# Reading a minibinder's interface with RuvC

The starting design is a helical minibinder of 91 residues that rests mainly on its third and fourth helices. Its target is the crossover junction endodeoxyribonuclease RuvC from a Gammaproteobacteria bacterium.

Target sequence: MHNVGRLCIVTVVLGIDPGSRSTGYGIVDYSISHLKYVSSGAIQTTGSDFFLRLKDIYEGIDLVLSEITADECAVEGVFVAENPNTALKLGQARGAALAAVLAHNLPVYEHATRRVKKTVVGTGSATKDQVGYMVKQTLQIEGKLSVDAADALAVAICHARSFPLRDNSFNPSGATRDFLRR

Starting design: SEVARLIARKGREAAELTRRGASYRELARAAEELYEVVKKQPTEEAALQAFFDFLDTFLRGTGGASESNLQIMRRLLKQTLRRLAEFFAAQ

Folding the sequences together gives this model.
Amino acid sequence: MHNVGRLCIVTVVLGIDPGSRSTGYGIVDYSISHLKYVSSGAIQTTGSDFFLRLKDIYEGIDLVLSEITADECAVEGVFVAENPNTALKLGQARGAALAAVLAHNLPVYEHATRRVKKTVVGTGSATKDQVGYMVKQTLQIEGKLSVDAADALAVAICHARSFPLRDNSFNPSGATRDFLRR
Amino acid sequence: SEVARLIARKGREAAELTRRGASYRELARAAEELYEVVKKQPTEEAALQAFFDFLDTFLRGTGGASESNLQIMRRLLKQTLRRLAEFFAAQ
């Protein structure tokens, strides 16, 4: 008995925090046994032309996904904002980001804001400072992390922790294991 | 058994689709059909066995497939495993 195999699927998830001026992204890889920071940042848009800012968002997400192979995308669920104009712009920015994700054939998962906060901080009413702090602690990030990148990473962490993966005694062939790890 | 034969047939069909460069929607349909069969197994262990039996058959048939087609199917099959885990966790 020279090998005790286990099923260990490593998955790379892109979290997105949409915004018309700044869209955050955060990438982690995860399995049943680990959660690891890969990359994060924010796509800054400039100029007064809102339609061109949507193009910047699409192209920015497209570039991230062209440089980093991801398996899944996670985004916060839609909520009703009190300001209709703000809600419209956020929805359009969200649409631009998700169109780029779908052009890369990634499945998109939604997570409620309250669930993201509860998973990352322990309370559904967490402040942005609390979220940013816990993201940095959870992923062992040293240095500065923008609010938008931290919010995107929080969605990715929530996604990774919501997947009920377990070790089991199933011992797949090396070829099948290797295929799923790529 | 009848399930084993079905799984083997679906593995070969998925491999052929992947070699031929079938559309994303055709590959996604093959993954959905696999999910519907394996979720009906009596236990999570049986479902995982069926899933990996499919994958063994699939991989034996993908010689010559492009890396881009293999990557699409890899993503779909990772998604299928996630759906199975969620399904059995809810039982």

Helix 3 lays mostly hydrophobic side chains against the target's C-terminal region, around Phe170, Phe179 and Leu180. Helix 4 covers the target's Ile9 and makes polar contacts with its Tyr30 and Asp71. All structures and binding effects here come from computation, not measurement. Each step alters the baseline, the best design so far.

## Contacts across the binding face

What happens with threonine in place of Tyr24, which touches the target's Asn105, and arginine in place of Gln49, which lies against its Phe170? Predicted binding is weaker. The variant has no reliable pose, and neither change can be blamed alone.

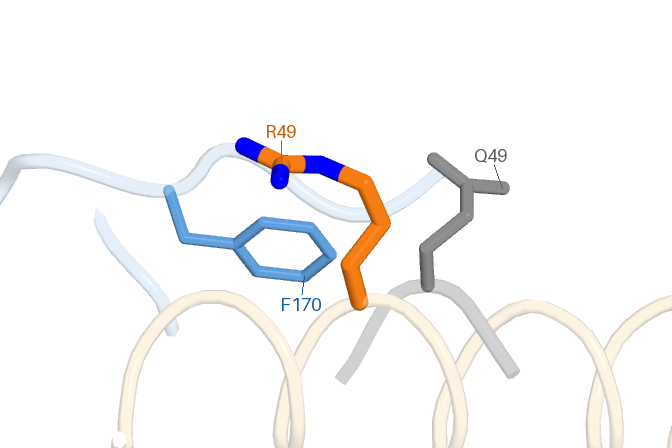
Arginine in place of Gln49 near target Phe170, with the old side chain gray, the new one orange and the target blue. Dashes in these pictures mark polar contacts in a single prediction; some don't hold up in repeat predictions, and the text doesn't count them.

How about tyrosine in place of Phe52, which nestles among the target's Leu7, Phe170, Pro172, Thr176 and Leu180? Computed binding goes down. The new contacts are uncertain, but this largely nonpolar pocket may offer a hydroxyl little in return for the water it sheds.

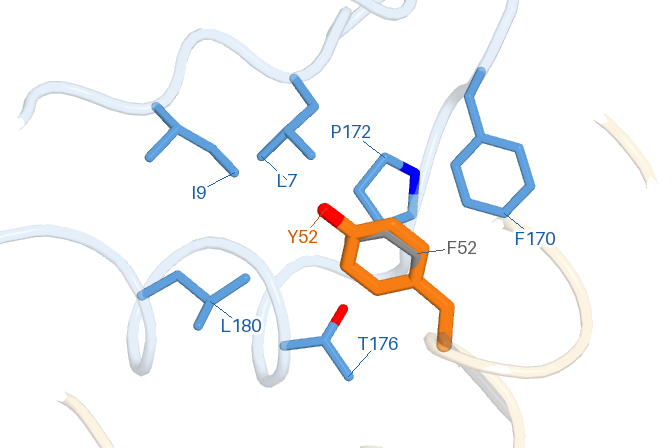
Tyrosine in place of Phe52, with target Leu7, Phe170, Pro172 and Leu180.

Can glutamine serve in place of Arg75, which touches the target's Leu106 and hydrogen-bonds to its backbone at Ala70 and His104? The change is computed to be unfavorable. No clear pose emerges, though glutamine, shorter and uncharged, may struggle to make those bonds.

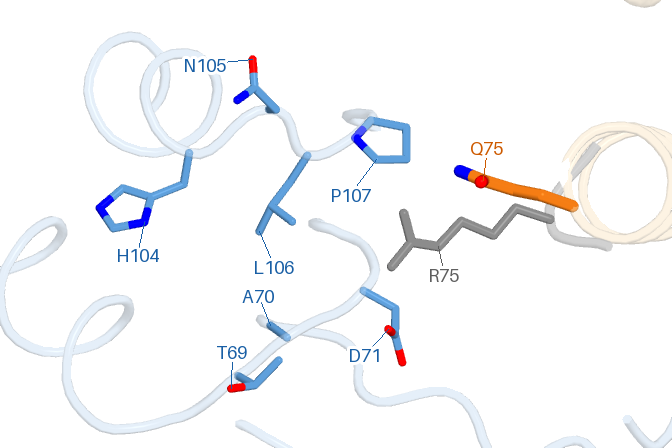
Glutamine in place of Arg75, with target Ala70, Asp71, His104 and Leu106.

What does asparagine do in place of Tyr24, the ring beside the target's Asn105? Predicted affinity decreases. The binder's placement is doubtful, but a small amide plausibly covers less surface than the ring.

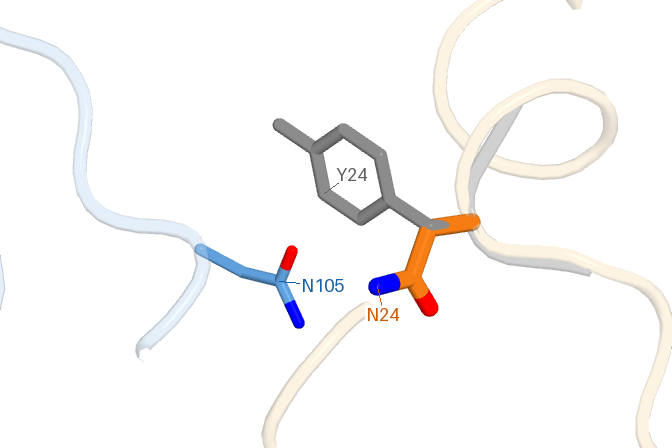
Asparagine in place of Tyr24 beside target Asn105, overlaid on the baseline pose.

Arg82 of the binder hydrogen-bonds to the target's Tyr30 and lies against its Tyr109, His159 and Phe163. What if methionine takes its place? Predicted binding weakens. Although the pose is unresolved, methionine cannot donate a side-chain hydrogen bond, and these aromatic rings may prefer a cation.

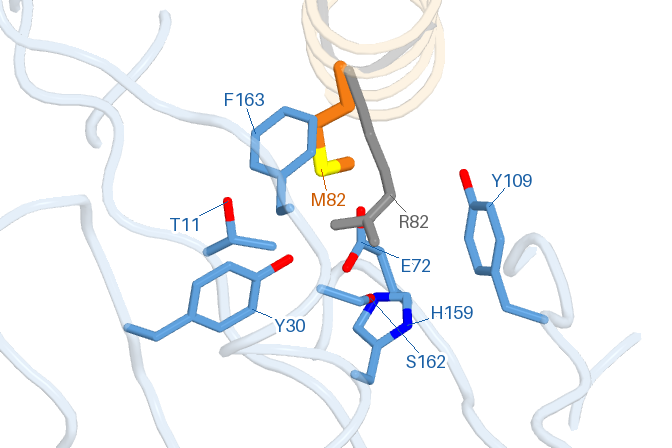
Methionine in place of Arg82, overlaid on the baseline pose, with target Tyr30, Tyr109, His159 and Phe163.

And aspartate in place of Gln79, which rests on the target's Pro107? This is computed to be unfavorable. With no dependable structure, repulsion from the target's nearby Glu72 is only a possibility.

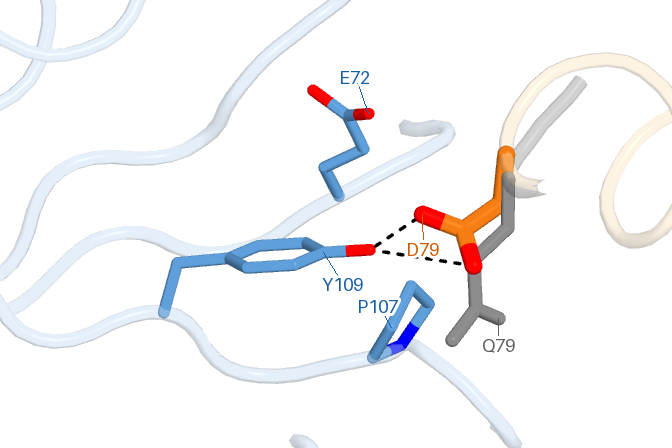
Aspartate in place of Gln79, with target Glu72, Pro107 and Tyr109.

## Around the target's Phe170

What follows from isoleucine in place of Phe52, in the nonpolar pocket, together with methionine in place of Arg74, which touches the target's Phe179 and Arg182 and hydrogen-bonds to the former's backbone? Computed binding drops. The geometry is uncertain: branched isoleucine may fit poorly, the arginine may be missed, or both.

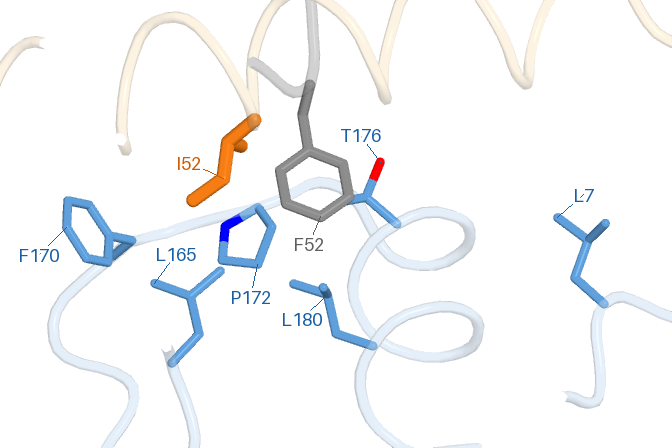
Isoleucine in place of Phe52, with target Leu7, Phe170, Pro172 and Thr176.

How does tryptophan fare in place of Gln49, against the target's Phe170? Predicted affinity falls, so the starting design remains the baseline. The variant cannot be placed reliably, and the cause stays unclear.

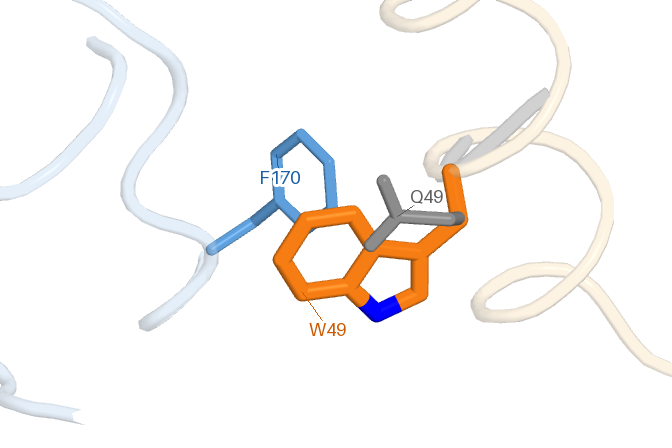
Tryptophan in place of Gln49, beside target Phe170.

What about tyrosine in place of Leu48, which only grazes the target's Asn168 and Phe170? Predicted binding is much stronger, and this variant becomes the baseline. Tyr48 settles against the target's Leu165 and Phe170, probably filling space that leucine leaves open. Elsewhere, binder Asp56 gains a hydrogen bond to target Thr176, and binder Ala85 reaches target Leu165. Some contacts lapse, including that of binder Gln49 with target Phe170.

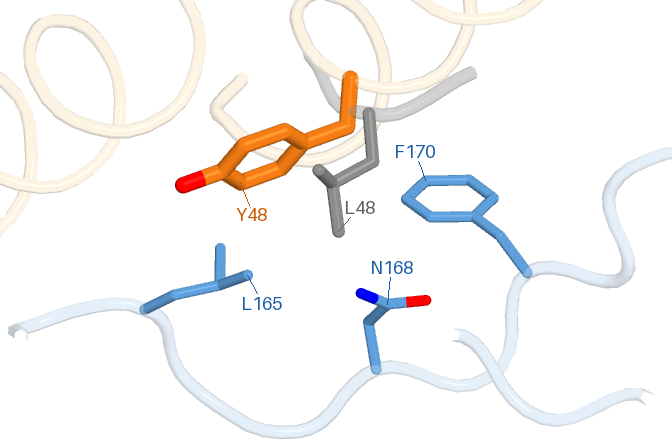
Tyrosine in place of Leu48, with target Leu165, Asn168 and Phe170.

## The patch at the target's Ile9 and Leu165

What comes of glycine in place of Asp56, which hydrogen-bonds to the target's Ser173 and Thr176, plus phenylalanine in place of Leu81, which touches its Ile9? The pair is computed to be unfavorable. Phe81 reaches the target's Leu7 and Phe163 as well as Ile9, but the aspartate's bonds vanish and binder Tyr48 loses target Leu165. Lost bonds, a more flexible helix or crowding by the ring could each contribute.

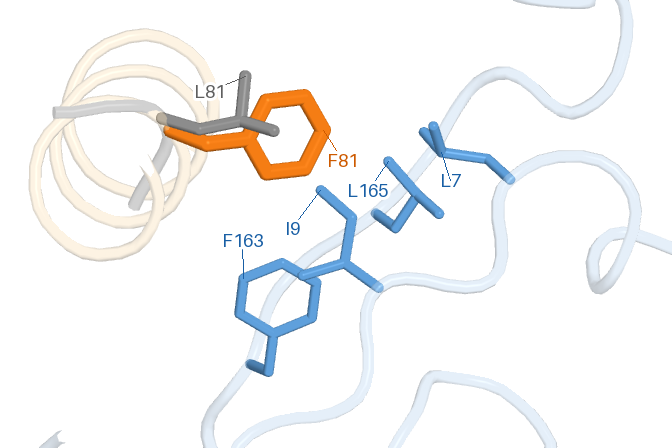
Phenylalanine in place of Leu81, with target Leu7, Ile9, Phe163 and Leu165.

How does the interface respond to glutamate in place of Ala85, which sits against the target's Pro164 and Leu165? Computed binding goes down sharply. Glu85 still touches Leu165 and hydrogen-bonds to the target's backbone at Arg166. However, binder Tyr48 parts from Leu165, and binder Asp56 loses its hydrogen bonds. A long, charged side chain on this nonpolar patch likely disturbs more than it adds.

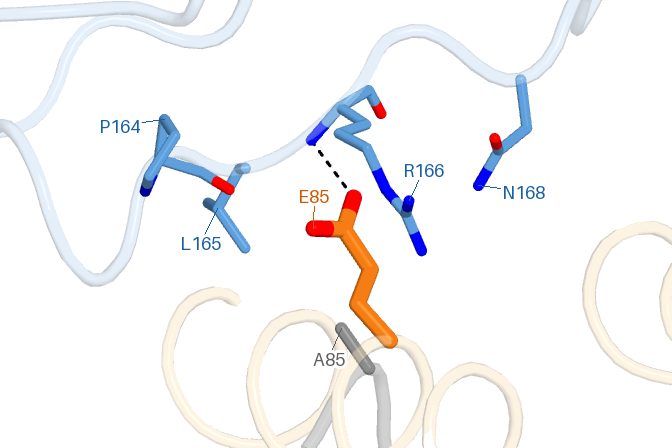
Glutamate in place of Ala85, with target Pro164, Leu165 and Arg166.

And valine in place of Leu81, against the target's Ile9? Predicted affinity increases, so Val81 joins Tyr48 in the baseline. Valine touches the same residue, leaving the gain unexplained by contacts. A compact side chain may simply fit more easily.

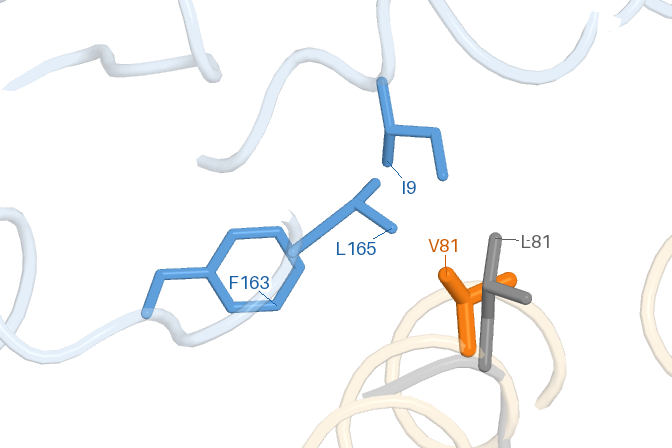
Valine in place of Leu81, with target Ile9, Phe163 and Leu165.

## The target's loops at Asp71 and Pro107, and the pocket again

What is the effect of tryptophan in place of Gln79, on the target's Pro107? Predicted binding is far weaker. There is no trustworthy pose to inspect, but taken with aspartate, the result suggests that this site prefers a neutral side chain of moderate size.

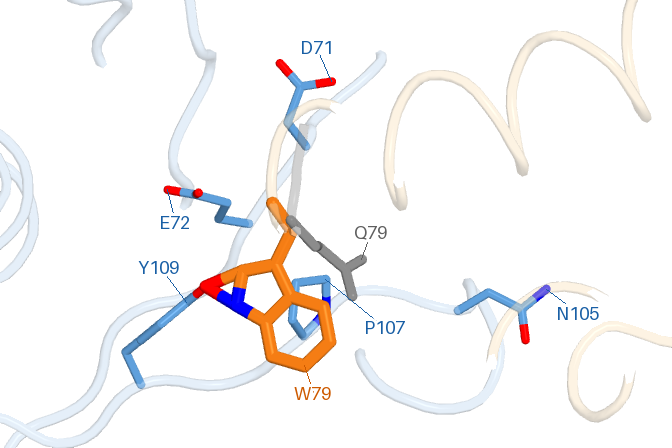
Tryptophan in place of Gln79, with target Glu72, Pro107 and Tyr109.

In the baseline, binder Glu45 touches the target's Phe170, while binder Arg75 meets its Asp71 and Leu106 and bonds to its backbone at Ala70 and His104. What happens with alanine in place of Glu45 and glycine in place of Arg75? Predicted affinity decreases steeply. The new arrangement is uncertain. Losing arginine's bonds would fit the earlier glutamine result, though this step cannot separate the two changes.

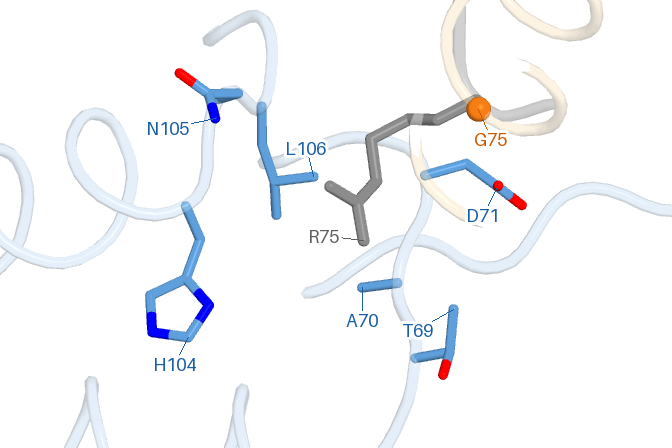
Glycine in place of Arg75, with target Ala70, Asp71, His104 and Leu106.

How about arginine in place of Tyr24, against the target's Asn105? It is computed to be strongly unfavorable. No convincing pose results, but all the replacements tried here are consistent with a preference for the aromatic ring.

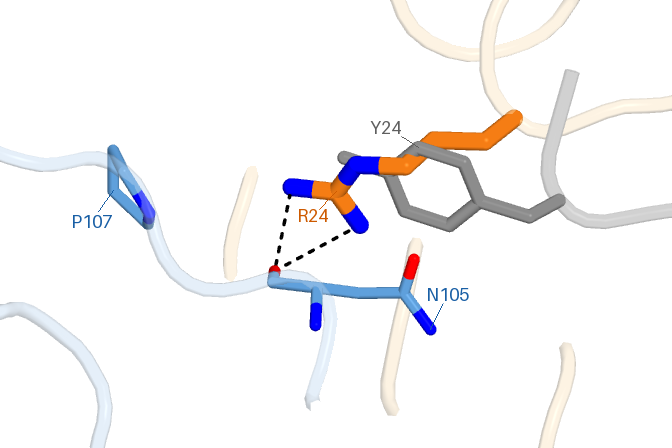
Arginine in place of Tyr24, with target Asn105 and Pro107.

What of methionine in place of Phe52, now touching the target's Leu7, Phe170 and Pro172, along with arginine in place of Gln71, which just brushes its Thr69? Computed binding goes up, and both changes are kept. Met52 retains the pocket contacts, Arg71 rests more fully on Thr69, and binder Tyr48 reaches target Leu7, while binder Arg74 loses its backbone bond to target Phe179. Methionine's flexibility or arginine's reach could explain the gain, as neither is tested alone.

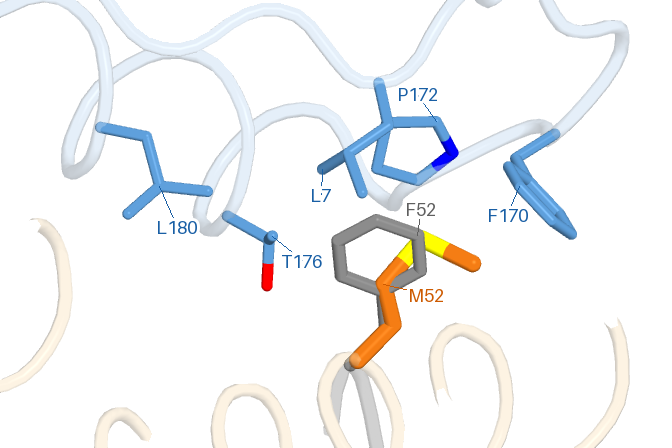
Methionine in place of Phe52, with target Leu7, Phe170 and Pro172.

## The whole interface

The best design carries Tyr48, Met52, Arg71 and Val81, and its predicted binding is much stronger than that of the starting design.

Final design: SEVARLIARKGREAAELTRRGASYRELARAAEELYEVVKKQPTEEAAYQAFMDFLDTFLRGTGGASESNLRIMRRLLKQTVRRLAEFFAAQ

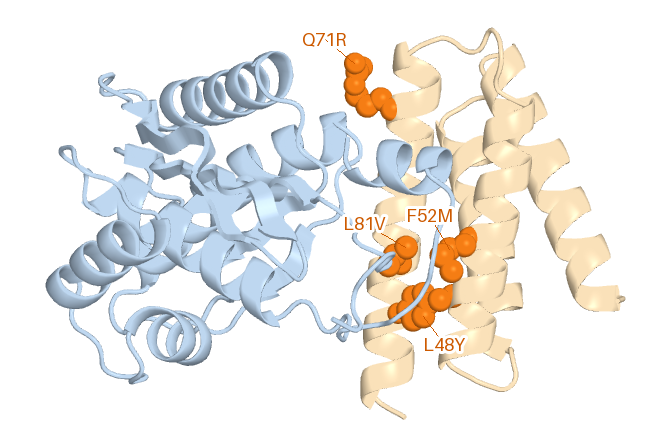
The final complex, with the target pale blue, the binder pale orange and side chains that differ from the start as orange spheres.

On binder helix 3, the predictions favor tyrosine at 48, spanning the target's Leu7, Leu165 and Phe170, and a nonpolar pocket residue at 52, either methionine or phenylalanine. The best design also keeps Leu55, Phe58 and Leu59 around the target's Phe179, with Asp56 supplying hydrogen bonds, though none of these is varied alone.

On helix 4, they favor small nonpolar residues at 81 and 85, glutamine at 79, and hydrogen-bonding arginines at 75 and 82. Arginine at 71 may help, and binder Lys78, never varied, forms a salt bridge with the target's Asp71. On helix 2, they favor tyrosine at 24.

The predictions argue against a hydroxyl at 52, tryptophan at 49 or 79, acidic residues at 79 or 85, and trading the arginines at 75 and 82 for neutral side chains.